# Side-chain swaps in a nanobody against a cyanobacterial NUDIX hydrolase

Target, a NUDIX hydrolase from Cyanobacteriota: MAKITTLSIPQSAVIPYRIQDGKLEILLITSSGGKRWIIPKGMIEIFMKPHDSAAKEAWEEAGVVGEVSETPIGTYSYKKSGCTFLVEVFALRVDTVFHHWPEAKIRKREWLSYKQAIKRIEESDLKQILLEFPLHIMSV

Starting nanobody: QVQLVESGGGLVRTGGSLRLSCAASGSIIRNNNVKWYRQAPGLQREWIATINILDVADYASSVEGRFTGSRENEETVYLYLNNLEPEDTAVYYCEVNDFRRKVSYWGQGTQVTVSS

Predicted starting complex, target first:
Amino acid sequence: MAKITTLSIPQSAVIPYRIQDGKLEILLITSSGGKRWIIPKGMIEIFMKPHDSAAKEAWEEAGVVGEVSETPIGTYSYKKSGCTFLVEVFALRVDTVFHHWPEAKIRKREWLSYKQAIKRIEESDLKQILLEFPLHIMSV
Amino acid sequence: QVQLVESGGGLVRTGGSLRLSCAASGSIIRNNNVKWYRQAPGLQREWIATINILDVADYASSVEGRFTGSRENEETVYLYLNNLEPEDTAVYYCEVNDFRRKVSYWGQGTQVTVSS
Repeated sequence: MAKITTLSIPQSAVIPYRIQDGKLEILLITSSGGKRWIIPKGMIEIFMKPHDSAAKEAWEEAGVVGEVSETPIGTYSYKKSGCTFLVEVFALRVDTVFHHWPEAKIRKREWLSYKQAIKRIEESDLKQILLEFPLHIMSV
Repeated sequence: QVQLVESGGGLVRTGGSLRLSCAASGSIIRNNNVKWYRQAPGLQREWIATINILDVADYASSVEGRFTGSRENEETVYLYLNNLEPEDTAVYYCEVNDFRRKVSYWGQGTQVTVSS
């Protein structure tokens, strides 16, 4: 008989960003419960590449579209309801911000300065990804 | 050759302050995050701070509120140690992980000793 093993549930996410007047800004959204500020994320859709699935989540949850990186910039995990989730994180350079989007009635969204975005995020592993974020998106 | 040099350590009394520096010529500090660690005798090396390329910092809970990191210029990062306690006695190291080359550079460390 096969042994039962603990499985991580895969998700994908994006950090939506823009450069406004030479300054890096990050878009955050409220969680579905409205209590925390997070990045758009969700279950990877069947037959979809993780970065494409994450870009779709950005449209659905945050009302933004743009260019998503094909390579993840980091991963983090979290626990909820006895399950462990493993999140692949991609960069999304936002081209268009829509006024109406699928989850507009249940999510708030906010453009923040890079420093303010780091302060707003509670999950330490995601903060570490955000601290490295400029290295991934800026040519030096 | 890239060489990180820590300096600014010394002997201080409890409640005192020191300023450590991490320096290297060239662009290695400008282009990469700088991390600070410390190692007390008989203990494992402990991460204490990261200062990223945009001069945004994060700290370990053991030092948050007392230690402050900032970039001075393209070749130097400071770590300000305030309200020092005997438990802060350690050798302090900086590390630069070269993001493009996937190589870590370490300094030789600077000793901080806090007397009662």

The site is a mostly helical surface near the target's C-terminus, mixing nonpolar and polar side chains. From the binder's CDR2 loop, Asn52 hydrogen-bonds to target Tyr114 and the backbone of Leu131, Asp58 hydrogen-bonds to target Gln128, and both rest against Leu131. Binder Ile53, Leu54 and Val56 together cover target Tyr114, Lys115, Pro134 and Leu135. From CDR3, Phe99 meets target Leu135 and His136, and Arg100 meets target Val140.

Residues are numbered sequentially along each chain, with no antibody numbering scheme. All structures and binding outcomes here are computed predictions, and none comes from an assay. The starting nanobody is the first running best.

## 1. N33D

N33D, in CDR1, leaves predicted binding about the same. Asparagine and aspartate both only graze target Leu131, Glu132 and Leu135, which may be why the added charge matters little. Asn33 stays.

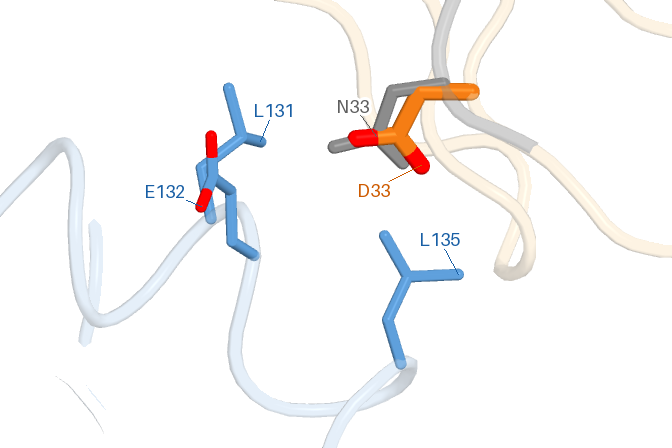
N33D, with the old side chain in gray, the new one in orange and target Leu131, Glu132 and Leu135 in blue. Dashes in these pictures mark polar contacts in a single prediction; the text goes by what most predictions agree on, which may be fewer bonds.

## 2. D55N

The CDR2 swap D55N scores level with the running best and is not kept. Neither side chain makes a lasting contact with the target, so the charge here appears dispensable.

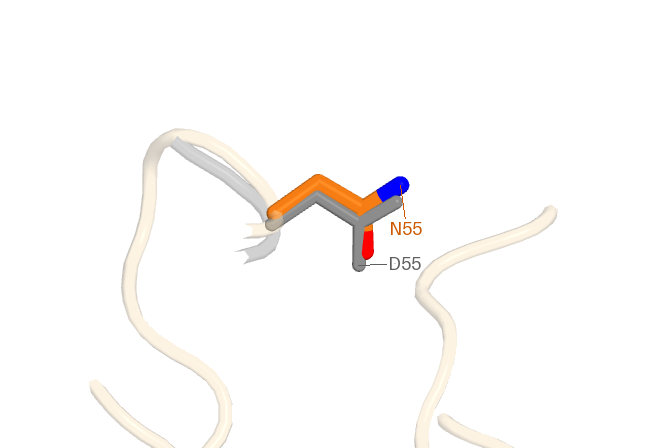
D55N, with no target residue near enough to draw.

## 3. L54M

With L54M in CDR2, predicted binding is essentially unchanged. Leucine lies against target Tyr114 and Pro134. The longer, flexible methionine also reaches Leu24, while binder Val56 picks up target Ile118. These added contacts bring no evident benefit, and the swap is dropped.

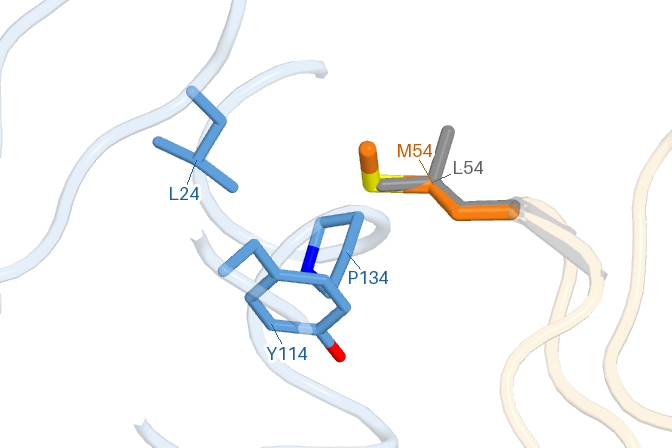
L54M beside target Leu24, Tyr114 and Pro134.

## 4. D58F

D58F, in CDR2, gives neither a predicted gain nor a loss. Phenylalanine gives up aspartate's hydrogen bond to target Gln128, keeps the contact with Leu131 and adds Lys127. Nonpolar packing may roughly repay the lost bond. The running best is unchanged.

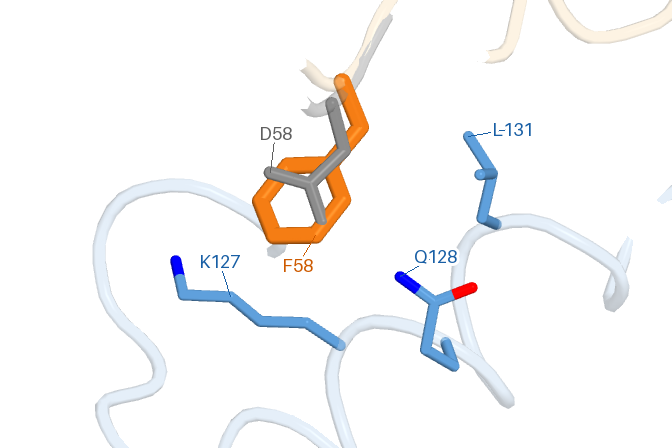
D58F beside target Lys127, Gln128 and Leu131.

## 5. N32R

The CDR1 swap N32R causes a large predicted loss and is discarded. Asn32 only brushes target Leu135, and the arginine design cannot be placed on the target with confidence. A long, charged side chain may disturb the loop or its approach, but there are no reliable new contacts to show this.

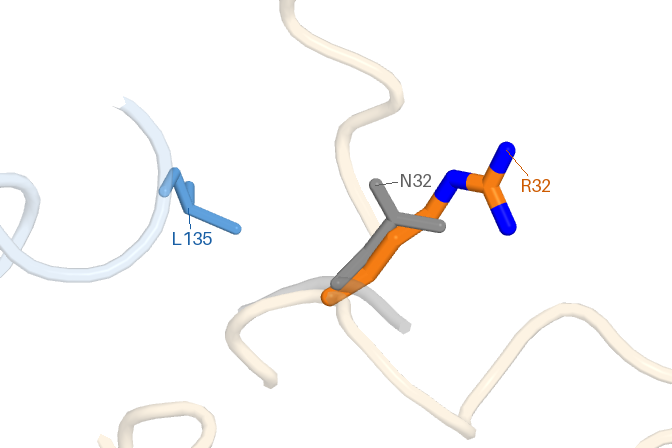
N32R near target Leu135.

## 6. V56Q

V56Q, in CDR2, makes a poorer predicted binder. Glutamine retains valine's contacts with target Tyr114 and Lys115 and adds Ile118, so lost contact is not the explanation. A compact, nonpolar side chain may suit this surface better than a flexible amide. Val56 stays.

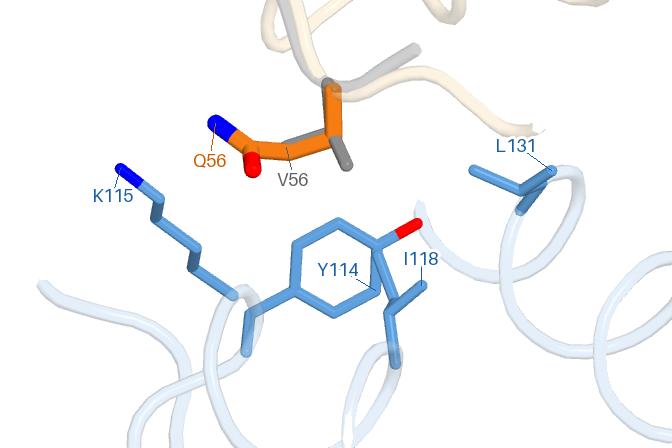
V56Q among target Tyr114, Lys115, Ile118 and Leu131.

## 7. T50H

T50H, in CDR2, is predicted to boost binding. Threonine has no persistent hold on the target, whereas histidine hydrogen-bonds to Gln128 and leans on Leu131. Binder Asp58 meanwhile loses its contact with Leu131. The ring probably helps by spanning a gap and offering both a polar nitrogen and a flat packing face. This design becomes the running best.

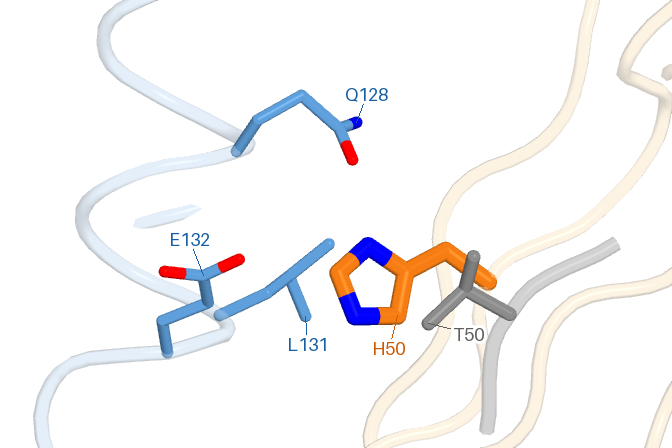
T50H beside target Gln128, Leu131 and Glu132.

## 8. N52D

Adding N52D in CDR2 makes no clear difference to the score. Aspartate keeps the hydrogen bond to target Tyr114 and sits against Tyr114 and Leu131. The bond to the Leu131 backbone disappears, as expected without asparagine's amide donor, and seems either minor or compensated. Asn52 is retained.

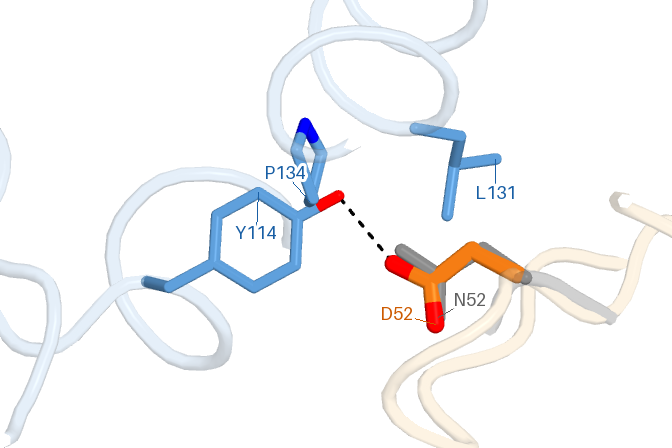
N52D beside target Tyr114, Leu131 and Pro134.

## 9. I53V

The design with I53V in CDR2 is predicted to bind about as well as the running best. Isoleucine spans target Pro134 and Leu135, while the shorter valine reaches only Leu135. The trim appears tolerated but is not carried forward.

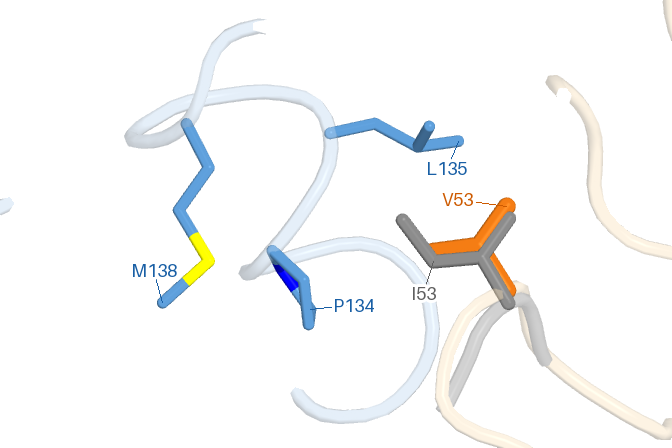
I53V near target Pro134, Leu135 and Met138.

## 10. N52Y

N52Y is predicted to diminish binding sharply. Tyrosine still touches target Leu131 but loses asparagine's hydrogen bonds to Tyr114 and the Leu131 backbone. Binder Asn33 also loses a hydrogen bond to that backbone, and binder His50 parts from Gln128 and Leu131. The ring is probably too bulky here and pushes its neighbours off the target. The swap is dropped.

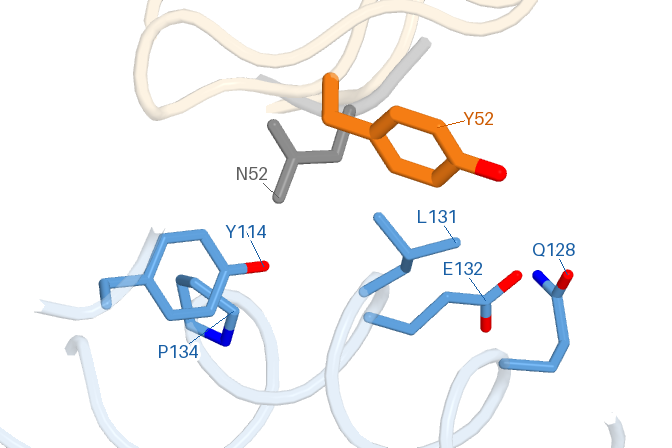
N52Y among target Tyr114, Gln128, Leu131, Glu132 and Pro134.

## 11. A57G

With A57G in CDR2, the design is far inferior by the score. Alanine only skims target Leu131, glycine has no stable contact, and binder Asp58 regains its contact with Leu131. These small shifts do not explain so large a loss. Glycine may loosen the backbone that positions the surrounding residues. Ala57 stays.

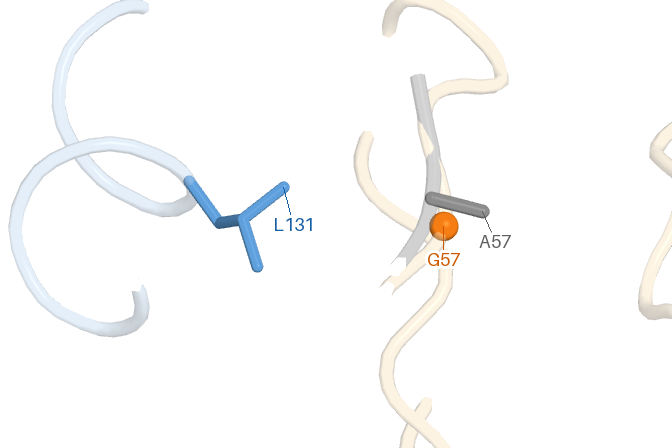
A57G near target Leu131.

## 12. D58Q

The D58Q design is predicted to bind more weakly and is set aside. Aspartate's hydrogen bond to target Gln128 gives way to packing against Lys127 and Leu131. A polar amide may gain too little from that packing to replace the bond.

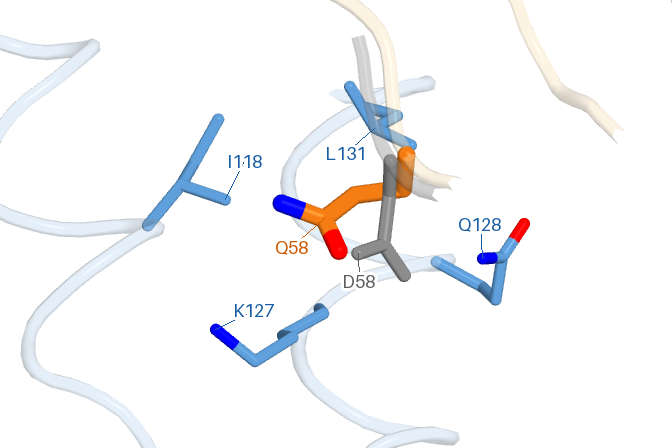
D58Q among target Ile118, Lys127, Gln128 and Leu131.

## 13. D58L

The D58L design is predicted to bind more tightly and becomes the running best, with His50 retained. Leucine also forfeits the hydrogen bond, but nestles against target Lys127, Gln128 and Leu131, while binder Val56 loses a contact with Leu131.

Leu131 and the carbon stems of Lys127 and Gln128 plausibly favor a nonpolar partner, which would explain the contrast with glutamine. Phenylalanine's neutral result may reflect its shape, although it comes from a design without His50 and is not directly comparable.

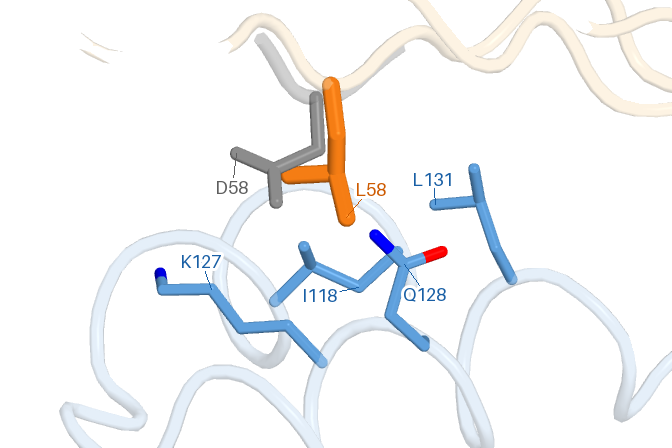
D58L among target Ile118, Lys127, Gln128 and Leu131.

## 14. R100H

R100H, in CDR3, has little effect on predicted binding. In the running best, Arg100 no longer touches the target consistently. Histidine restores the contact with Val140, but this is the last residue of the target chain and may be too mobile to offer much. Arg100 stays.

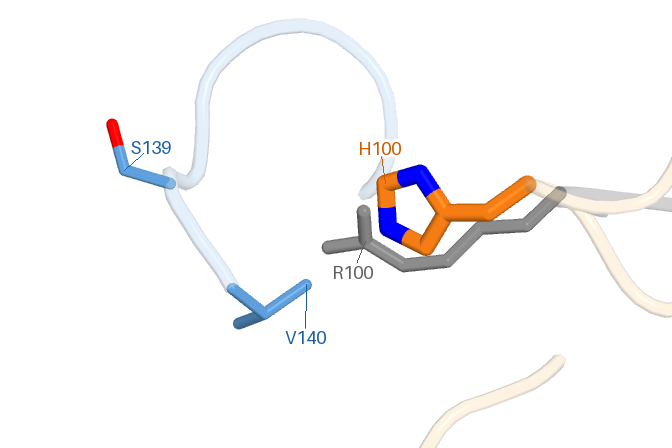
R100H near target Ser139 and Val140.

## 15. L54W

L54W yields a predicted gain. Tryptophan keeps leucine's contacts with target Tyr114 and Pro134 and extends to Leu24 and Met138. In design 3, methionine reaches Leu24 without benefit, so the gain may come from the broad, rigid ring and its reach to Met138, although the two backgrounds differ. Trp54 joins His50 and Leu58 in the running best.

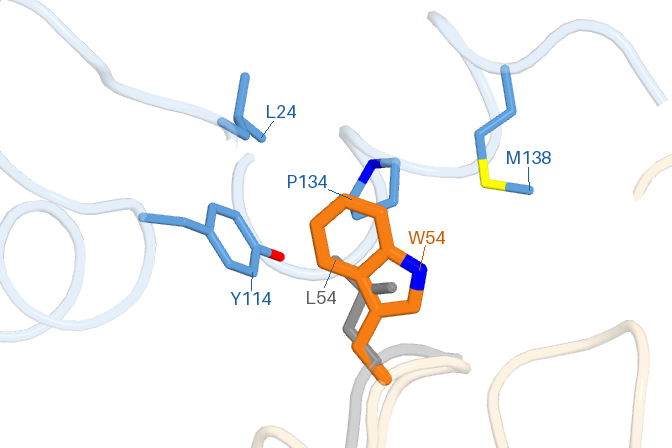
L54W among target Leu24, Tyr114, Pro134 and Met138.

## 16. I53L

I53L leaves the score about where it is. Ile53 now touches target Met138 as well as Pro134 and Leu135, and leucine lets go of Met138. Elsewhere, binder Lys35 forms a salt bridge with target Glu132. The changes may cancel, or each may be small. The swap is not kept.

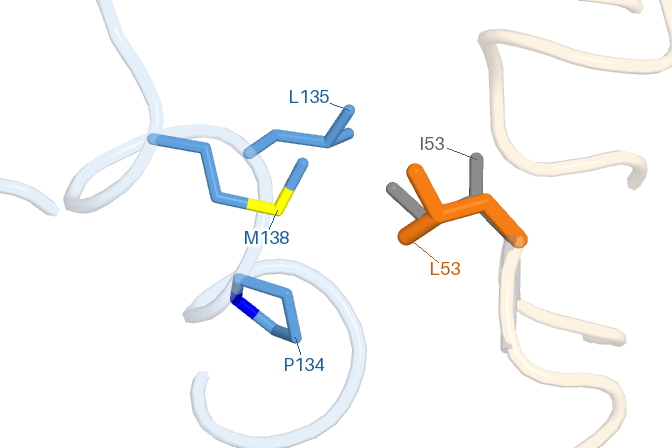
I53L near target Pro134, Leu135 and Met138.

## 17. N52G

N52G gives a poorer predicted binder. With no side chain, the position loses its hydrogen bonds to target Tyr114 and the Leu131 backbone and makes only glancing contact with Leu131. Binder Val56 gains contact with target Ile118, apparently without making up the difference. Asn52 stays.

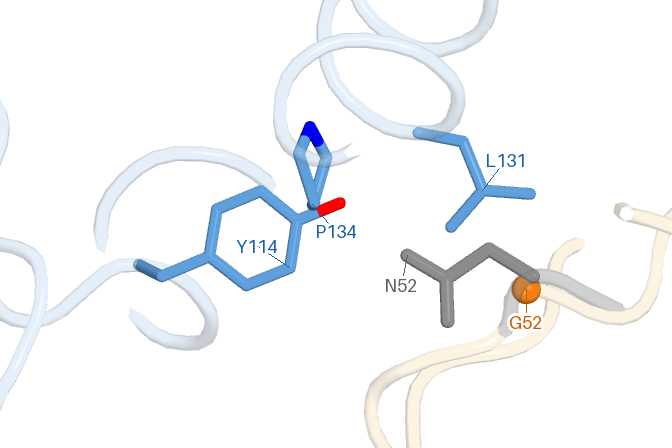
N52G near target Tyr114, Leu131 and Pro134.

## The final design

The best design overall carries T50H, L54W and D58L. It is far superior to the start by the score, and its interface is predicted with confidence.

Final nanobody: QVQLVESGGGLVRTGGSLRLSCAASGSIIRNNNVKWYRQAPGLQREWIAHINIWDVALYASSVEGRFTGSRENEETVYLYLNNLEPEDTAVYYCEVNDFRRKVSYWGQGTQVTVSS

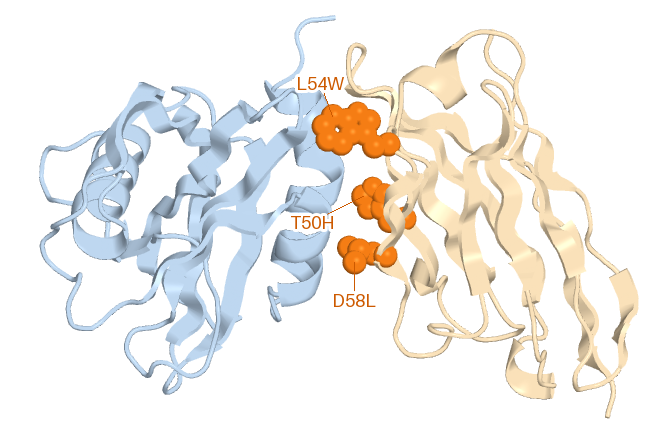
The whole final complex, with the target in pale blue, the binder in pale orange and the side chains that differ from the start as orange spheres.

## What this target wants from a binder

The predictions favor an interface carried by CDR2, with well-placed hydrogen bonds amid nonpolar packing. Binder position 50 suits histidine, which reaches target Gln128 and Leu131. Position 52 suits a small polar side chain that hydrogen-bonds to target Tyr114: asparagine and aspartate both do so and score alike, while tyrosine and glycine lose the bond and diminish predicted binding.

Around these, the predictions favor a large aromatic at binder position 54, facing target Leu24, Tyr114, Pro134 and Met138, and leucine at 58, facing target Lys127, Gln128 and Leu131. Position 53 accepts isoleucine, valine or leucine against target Leu135, and valine suits 56. Outside CDR2, binder Asn33 bonds to the target's Leu131 backbone, and binder Phe99 covers target Leu135 and His136, though no swap tests the phenylalanine.

The predictions argue against glutamine at binder positions 56 and 58, and strongly against tyrosine at 52, arginine at 32 and glycine at 57. Positions 32 and 57 hardly meet the target, yet the modelled outcomes favor keeping their asparagine and alanine.